# Refining a nanobody against a Knr4/Smi1-like domain

The starting design is a 112-residue nanobody (VHH) modelled against a Knr4/Smi1-like domain-containing protein from Actinomycetes. Residues are numbered sequentially along each chain, not by an antibody scheme.

Target sequence: MDPMDTERADPADLDTLRAAFPPELRRPPLGWEAVHAFESEQGVVLPEPYRTMVAEICDGSGEGPADVDGLIPLERLPADWGPDTGQRAPAKPFPLTEAWVWEDDPRPYEELEPLIDEVGNDGSIVLGTDGCGLYWHLVVTGAQRGRIWAVSDVGAAPAEEEPGFADWVAHWAKSR

Starting nanobody sequence: EVQLVESGGGLVQAGGSLRLSCVASGITSGFLAAAWYRQPPGNERDWVATIPFRKTKYADSVKGRFTVSRDNAKNTLYLQMNSLEPEDTATYYCWDALRRIWGQGTLVTVSS

A model of the two together, with the target as the first chain:
């Protein structure tokens, strides 16, 4: 068993998540058996409190911090996800620790393209989209594990004011 | 504090052109994902165009007439509007998706 399987969600974070997603917004929770199966299959341990949320509270939502269709279920990608970006690899480390606007990078595009693909596909799950070419990722593997990142066709940056999942949800819920 | 300021709106005759600008202040990274929206008088805000680097998308009503671009060295988004029609009359807003902020808007009036 991966040592990360003993991580527990902060009860206050779970209270925040339950308040943010009233029952009518909740898609059915996945349950712990299915979460463990996903984690075993993908070779990851999901960060808390997201892990407990999908196991016990809801697996996706009708509304949420991602403007288009809320949070998507764990095993789904947004409808507009770009299939040409390569294969998803949540168990590989997320490659960034700081913002990178690759459009401004002076290197030749052929040197950048593999790195851009890694940012989009490695070390994260996709939580949803705002419909503007922006996707919200939760980092599951690597130094940024547990952080919320925005990824687009021009760059990637961590969420500055809402670094973790609970904070990101709470910020949205207060502004609703 | 991050702020977005649109400019370039005004009165123009049908068939004319305008170029809108959206200047961001207080940002340390360039725009990652942005969009232009418009709000016709008495109506809801409608999406006009999205500005991802390789996947720029336009609403059907503006395709071929509007062009979006970005200059991250100046922290500026542009909307070039050509062949304007009276139906394009609206307040135009830029939107920064990463920071979830709107600009104040700039009014475009297209007269026949």
């Amino acid at each position: 068993m991966d040592p990360m399987d003993t991580e527990r969600a902060d009860p206050a974070d779970l209270d925040t998540l339950r308040a943010a997603f009233p029952p009518e917004l909740r898609r059915p929770p996945l349950g712990w058996e299915a979460v463990h199966a996903f984690e075993s299959e993908q070779g990851v341990v999901l960060p808390e409190p997201y892990r407990t949320m999908v196991a016990e509270i809801c697996d996706g939502s009708g509304e949420g911090p991602a403007d288009v269709d809320g949070l998507i279920p764990l095993e789904r990608l947004p409808a507009d996800w770009g299939p040409d970006t390569g294969q998803r690899a949540p168990a590989k480390p997320f490659p960034l620790t700081e913002a990178w606007v690759w459009e401004d990078d002076p290197r030749p595009y052929e040197e950048l393209e593999p790195l851009i693909d890694e940012v989009g596909n490695d070390g994260s799950i996709v939580l949803g989209t705002d419909g503007c070419g922006l996707y919200w990722h939760l980092v599951v593997t690597g130094a940024q594990r547990g952080r919320i990142w925005a990824v687009s066709d021009v760059g990637a940056a961590p969420a500055e004011e809402e670094p973790g999942f609970a904070d990101w949800v709470a910020h949205w819920a207060k502004s609703r | 504090e991050v702020q977005l300021v649109e400019s370039g709106g005004g009165l123009v005759q049908a068939g004319g052109s305008l170029r809108l600008s959206c200047v961001a202040s207080g940002i340390t990274s360039g725009f990652l994902a942005a969009a232009w929206y418009r709000q016709p008088p008495g109506n809801e805000r409608d999406w006009v165009a999205t500005i991802p680097f390789r996947k720029t998308k336009y609403a059907d009503s503006v395709k071929g007439r509007f062009t979006v671009s970005r200059d991250n060295a100046k922290n500026t988004l542009y909307l070039q509007m050509n062949s304007l029609e009276p139906e394009d009359t609206a307040t135009y807003y830029c939107w920064d998706a990463l920071r979830r902020i709107w600009g104040q808007g700039t009014l475009v009036t297209v007269s026949s």

All three binder CDRs meet the target. In CDR1, L32 lies against target strand residues G155, A156 and A157 and makes a backbone hydrogen bond to target S152, while A33 rests on target L134. In CDR2, T50 meets target C132, F53 sits against target E103, D153 and V154, and R54 hydrogen-bonds to target Y109. In CDR3, A97 touches target L134, and R100 leans on target W136, pairs with D130 and hydrogen-bonds to the backbone of P65. From the binder's framework, R70 forms a salt bridge with target E103, and N72 touches target D104.

All structures and binding outcomes here are computational estimates, and none has been measured. Each design is made from, and compared with, the template: the best design up to that point.

## R54N

The CDR2 mutation R54N ranks about level with the template. Arginine reaches Y109 on a target helix, whereas the shorter asparagine finds no lasting partner. Binder F53 also loses touch with target V154. These contacts seem dispensable in this setting, but nothing is gained, and R54 stays.

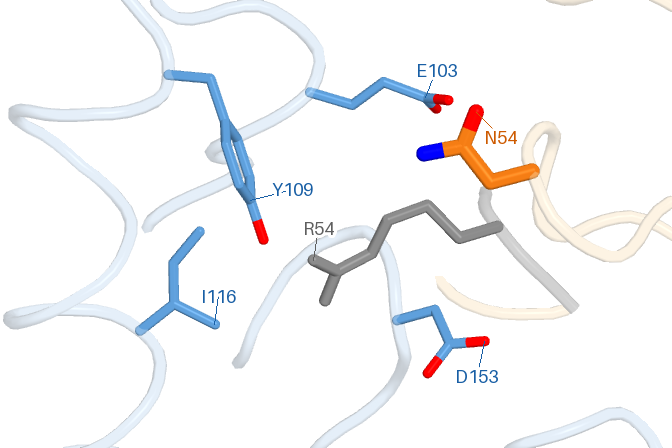
R54N near target E103, Y109 and D153, with the old side chain gray, the new one orange and target residues blue. Each close-up shows one of several predicted models, with close polar atoms joined by dashes; some don't hold up in repeat predictions, and the text doesn't count them.

## P52R

P52R, also in CDR2, is disfavored by the calculation. Proline only grazes target V154, and with arginine the nanobody cannot be placed reliably. A long, charged side chain may be hard to accommodate here, though there are no dependable contacts to confirm this.

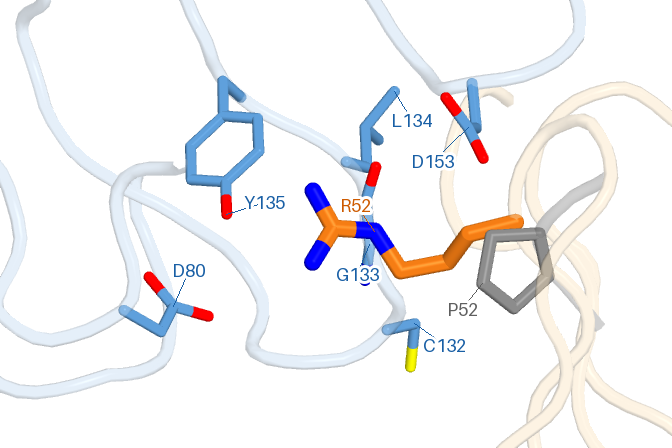
P52R laid onto the template's pose, near target C132, L134 and D153.

## L32S

With L32S in CDR1, the modelled interface deteriorates. Leucine covers target G155, A156 and A157, whose minimal side chains leave a surface suited to a nonpolar partner. Serine is small and polar, and the complex becomes uncertain. Since serine retains the backbone atoms that bond to target S152, lost hydrophobic cover is the likelier cause.

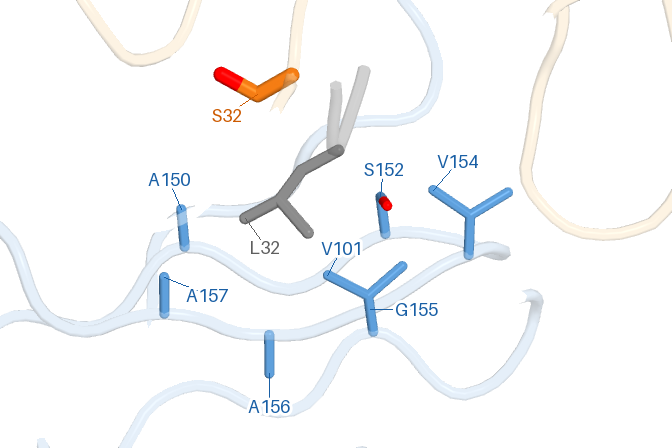
L32S laid onto the template's pose, beside target S152, G155, A156 and A157.

## L32V

L32V leaves the score essentially unchanged. Valine keeps the backbone hydrogen bond to target S152 and the contact with G155 and A156, giving up A157. Set beside serine, this suggests that nonpolar character matters more than leucine's full reach. The template keeps L32.

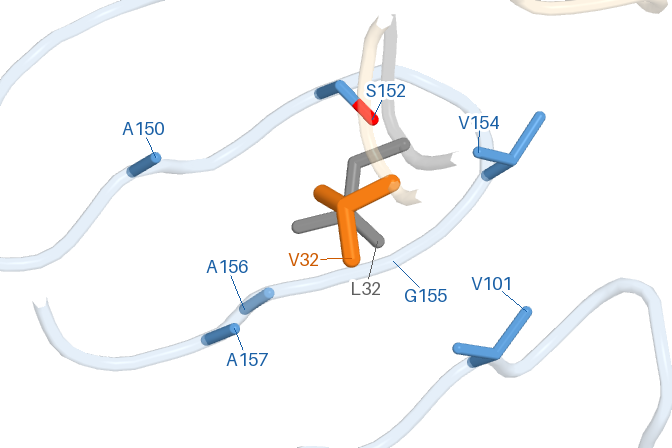
L32V beside target S152, G155, A156 and A157.

## G30Q, L32T and R54K

The design combining G30Q, L32T and R54K is inferior by the score and has no trustworthy docking arrangement. In the template, G30 has no persistent partner, L32 covers the target strand and R54 bonds to target Y109. Threonine resembles valine with a hydroxyl replacing a methyl, so polarity at position 32 is a plausible culprit, but the effects cannot be separated.

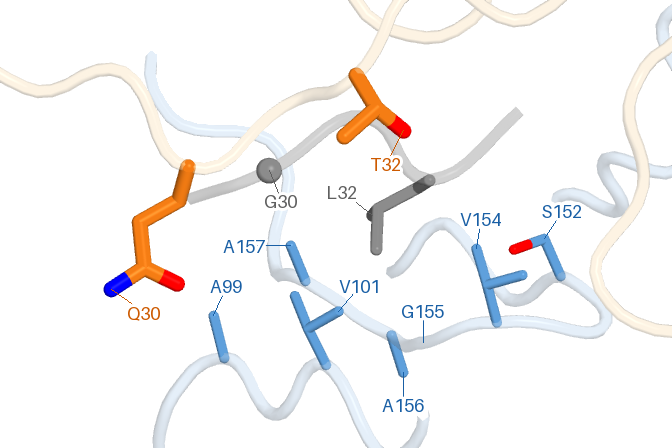
L32T and G30Q laid onto the template's pose, near target V101, S152 and G155 to A157.

## L98Y

The CDR3 mutation L98Y is predicted to improve binding. Leucine only brushes target L134, W136, A150 and A157. Tyrosine settles against target A150, A157 and E160 and hydrogen-bonds to the backbone of P158. Its broad ring and polar tip appear well suited to a strand surface with small side chains and accessible backbone. Binder P52 also comes to rest on target D153. This design becomes the template.

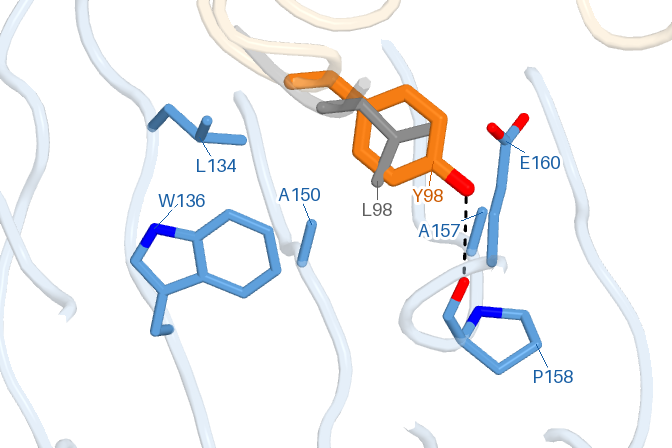
L98Y among target A150, A157, P158 and E160.

## S29A, A34S and P52V

Together, S29A, A34S and P52V rank far worse, and the model finds no convincing complex. In the template, S29 skims target V101 and E160, A34 skims target C132, and P52 rests on target D153. Such modest contacts do not explain so large a loss. Altered loop shape is possible, but no single mutation can be blamed.

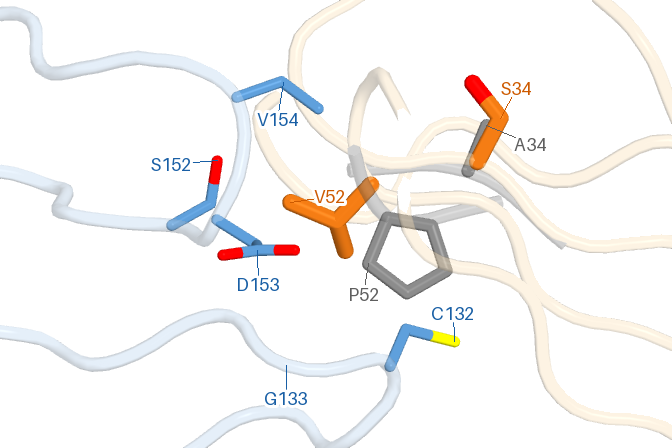
P52V and A34S laid onto the template's pose, near target C132, D153 and V154.

## F31Y, A35I and Y98F

The calculation strongly disfavors F31Y with A35I and Y98F, leaving the binding geometry uncertain. Binder F31 and A35 only lightly touch target V154 and C132, respectively, and both grow larger. Y98F removes the hydroxyl available for bonding to target P158. Either crowding or the missing hydroxyl could contribute.

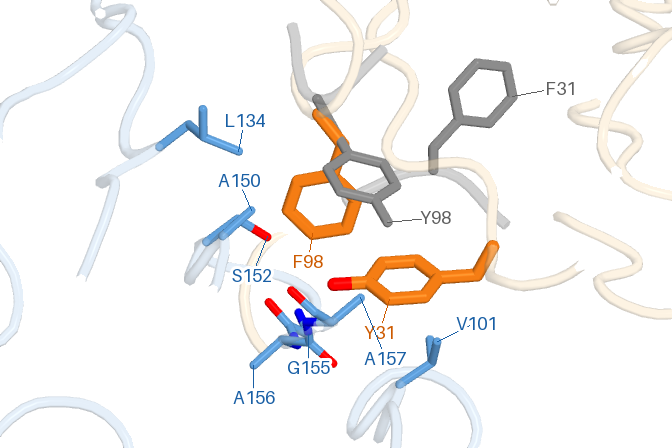
Y98F and F31Y near target V101, A150 and A157.

## W95F, A97P and R99K

The CDR3 mutations W95F, A97P and R99K make no appreciable difference to the ranking. The smaller ring at 95 largely withdraws from target C132, while proline extends position 97's contact from C132 to target D130 and L134. Lysine preserves arginine's salt bridge with target E160, suggesting that either positive residue can serve. Elsewhere, binder L32 trades target A157 for L134, and R54 gains a hydrogen bond to target Y109 and contact with D153. Gains and losses may cancel, and none of these mutations is kept.

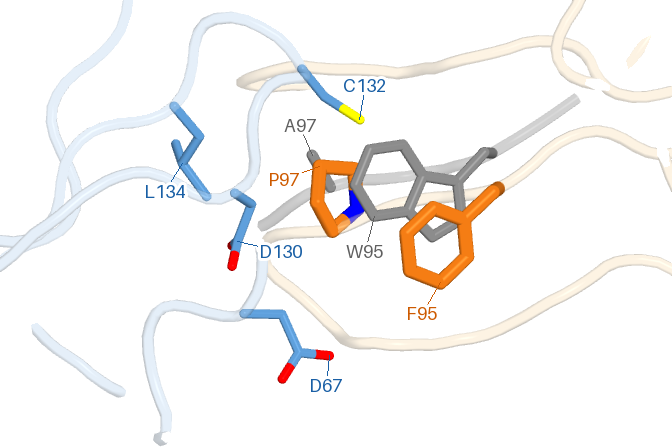
A97P and W95F near target D130, C132 and L134.

## F53Y

F53Y in CDR2 is neither favored nor disfavored. Phenylalanine touches target E103, Y109, D153 and V154, with a backbone hydrogen bond to D153. Tyrosine retains only E103 and V154, while binder N72 exchanges contact with target D104 for a hydrogen bond to E103. The hydroxyl brings no evident advantage, so F53 remains.

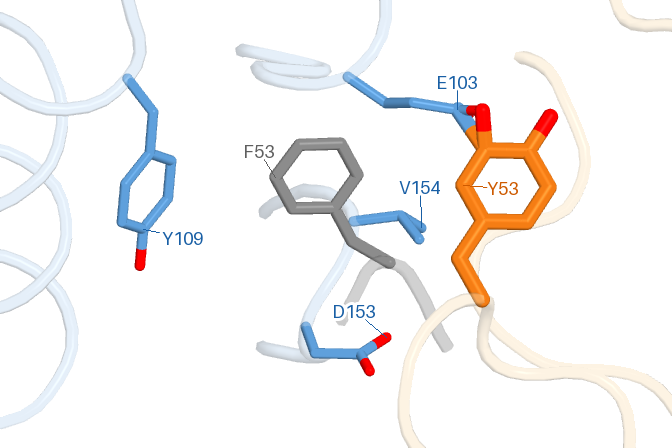
F53Y among target E103, Y109, D153 and V154.

## L32R

L32R is predicted to impair binding severely. Leucine's fit over target G155 to A157 and its backbone bond to S152 give way to a complex that cannot be modelled with confidence. Although the target is acidic overall, this patch is uncharged and probably a poor home for arginine, consistent with the tolerance of valine and the loss with serine.

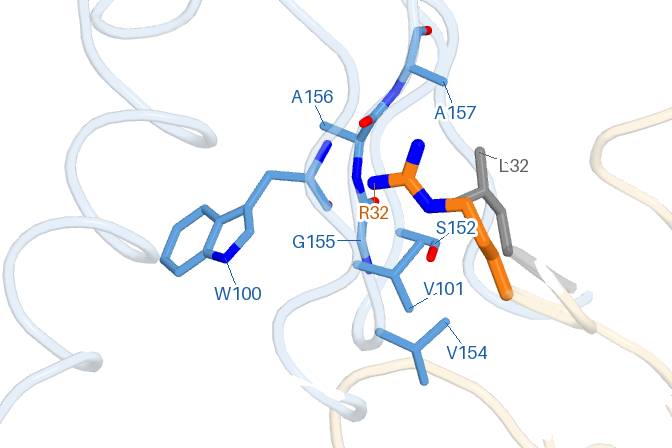
L32R laid onto the template's pose, beside target S152, G155, A156 and A157.

## R54I

R54I ranks worse than the template. Isoleucine keeps the backbone hydrogen bond to target D153 but loses arginine's contact with Y109. Binder L32 also slips from target A157, and N72 from target D104. Asparagine gave up Y109 without penalty in the earlier template, so that loss alone is an unlikely explanation. A branched, nonpolar residue may sit poorly beside D153 and shift the wider interface.

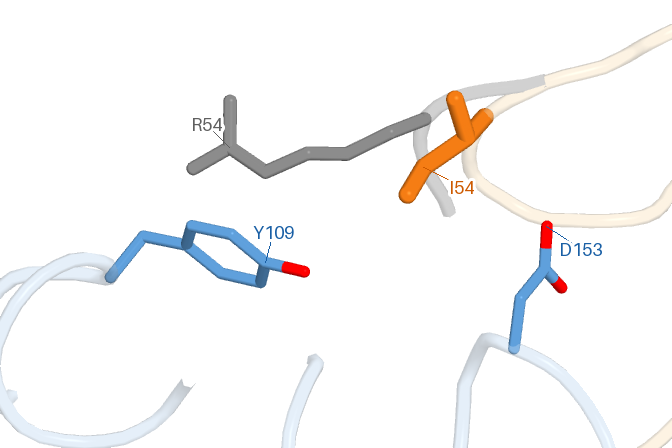
R54I near target Y109 and D153.

## P52G

The modelled interface improves with P52G. Proline rests on target D153, whereas glycine makes only glancing contact with D153 and V154. The gains come from its neighbors: binder F53 reaches target W102, and R54 forms salt bridges with target D117 and D153. Removing the proline ring probably gives CDR2 room or freedom to settle, which also fits the loss with bulky arginine. G52 joins Y98 in the template.

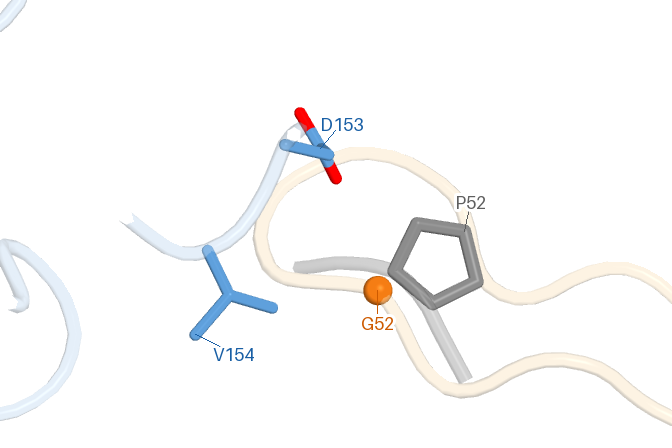
P52G beside target D153 and V154.

## S29V, G30P and A97G

The combination of S29V, G30P and A97G is far superior by the score. In CDR1, serine's faint contact with target V101 gives way to valine lying against target A157, and proline now covers V101 from a position that had no stable partner. Both add nonpolar contact, and proline may also stiffen the loop. In CDR3, glycine gives up alanine's contact with target C132 and merely skirts D130, L134 and W136.

Elsewhere, binder K55 gains contact with target D153, N72 hydrogen-bonds to target E103, and R100 closes against target P65. The salt bridges from binder R54 to target D117 and D153, and from binder R100 to target D130, disappear, so a better rank evidently does not require them. No mutation can take sole credit, and all three enter the template.

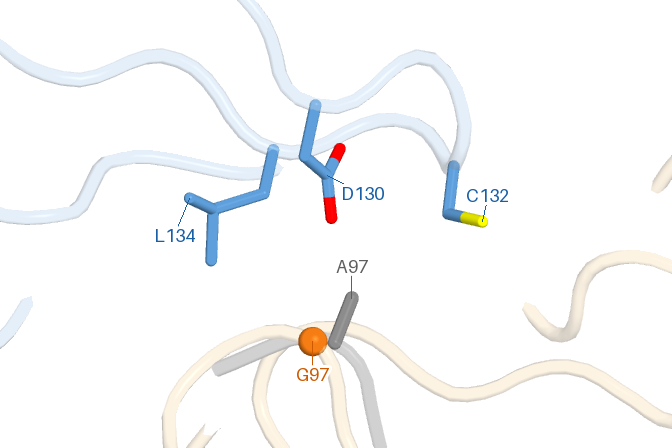
A97G near target D130, C132 and L134.

## Y98D

With Y98D, the modelled interface deteriorates sharply, and no reliable placement emerges. Tyrosine spans target A150, A157 and E160 and bonds to the backbone of P158. Aspartate lacks that surface and reach, and would bring negative charge near target E160. Lost packing and repulsion are both reasonable explanations.

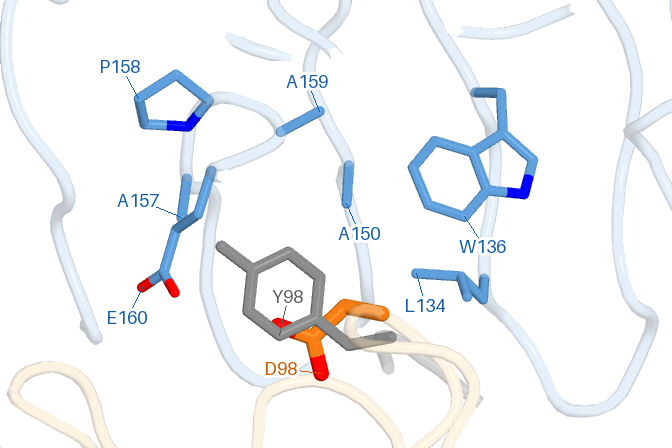
Y98D near target A150, A157, P158 and E160.

## F53Y in the updated template

F53Y again ranks about the same as its template. This time both rings contact target W102, E103, Y109, D153 and V154, and both residues make the backbone hydrogen bond to D153. The shared aromatic ring appears to do the packing, and F53 is retained.

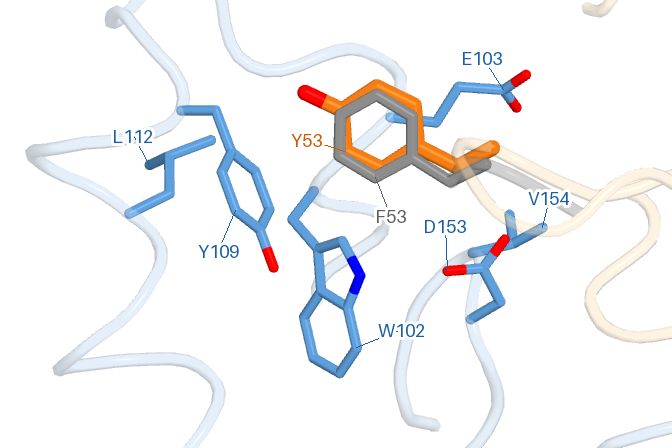
F53Y among target W102, E103, Y109, D153 and V154.

## The final design

The best design carries S29V, G30P, P52G, A97G and L98Y. It ranks far better than the starting nanobody, and its interface is predicted with confidence.

Final nanobody sequence: EVQLVESGGGLVQAGGSLRLSCVASGITVPFLAAAWYRQPPGNERDWVATIGFRKTKYADSVKGRFTVSRDNAKNTLYLQMNSLEPEDTATYYCWDGYRRIWGQGTLVTVSS

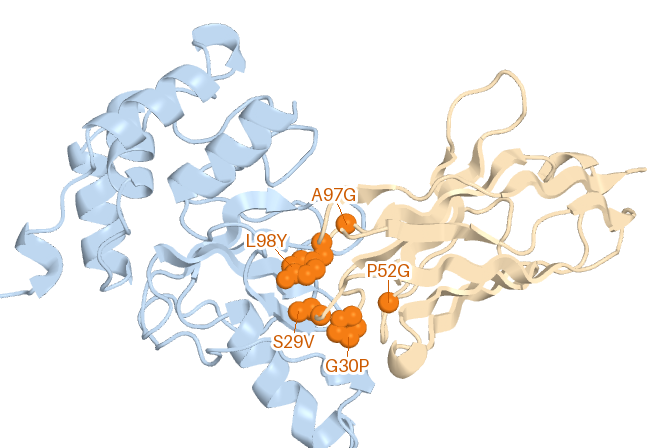
The final complex, with the target pale blue, the binder pale orange and side chains that differ from the start as orange spheres.

## What this target wants from a binder

The predictions favor nonpolar cover over the target strand from G155 to A157. Leucine or valine serves at binder position 32, whereas serine and arginine are disfavored. Binder V29 and P30 extend this cover across target A157 and V101, although their benefit is seen only together with G97. At binder position 98, the calculation favors tyrosine, which lies over target A150 and A157 and bonds to the backbone of P158. Aspartate there is best avoided.

In CDR2, the predictions favor glycine at 52, where arginine fares poorly, and accept phenylalanine or tyrosine at 53, between the target's helical residues and its D153–V154 loop. Binder residues 53 to 55 make backbone hydrogen bonds with target D153. Position 54 accepts polar arginine or, in the starting design, asparagine, while isoleucine is disfavored.

Around these positions, binder A33, T50 and W95 meet target L134 and C132, N72 bonds to target E103 and D104, and R100 holds the backbone of target P65. Binder K55, R70 and R99 pair with target D84, E103 and E160, respectively, though none is tested alone. Overall, the predictions favor positive charge where an acidic partner is within reach, and nonpolar or aromatic side chains over the target's strand surface.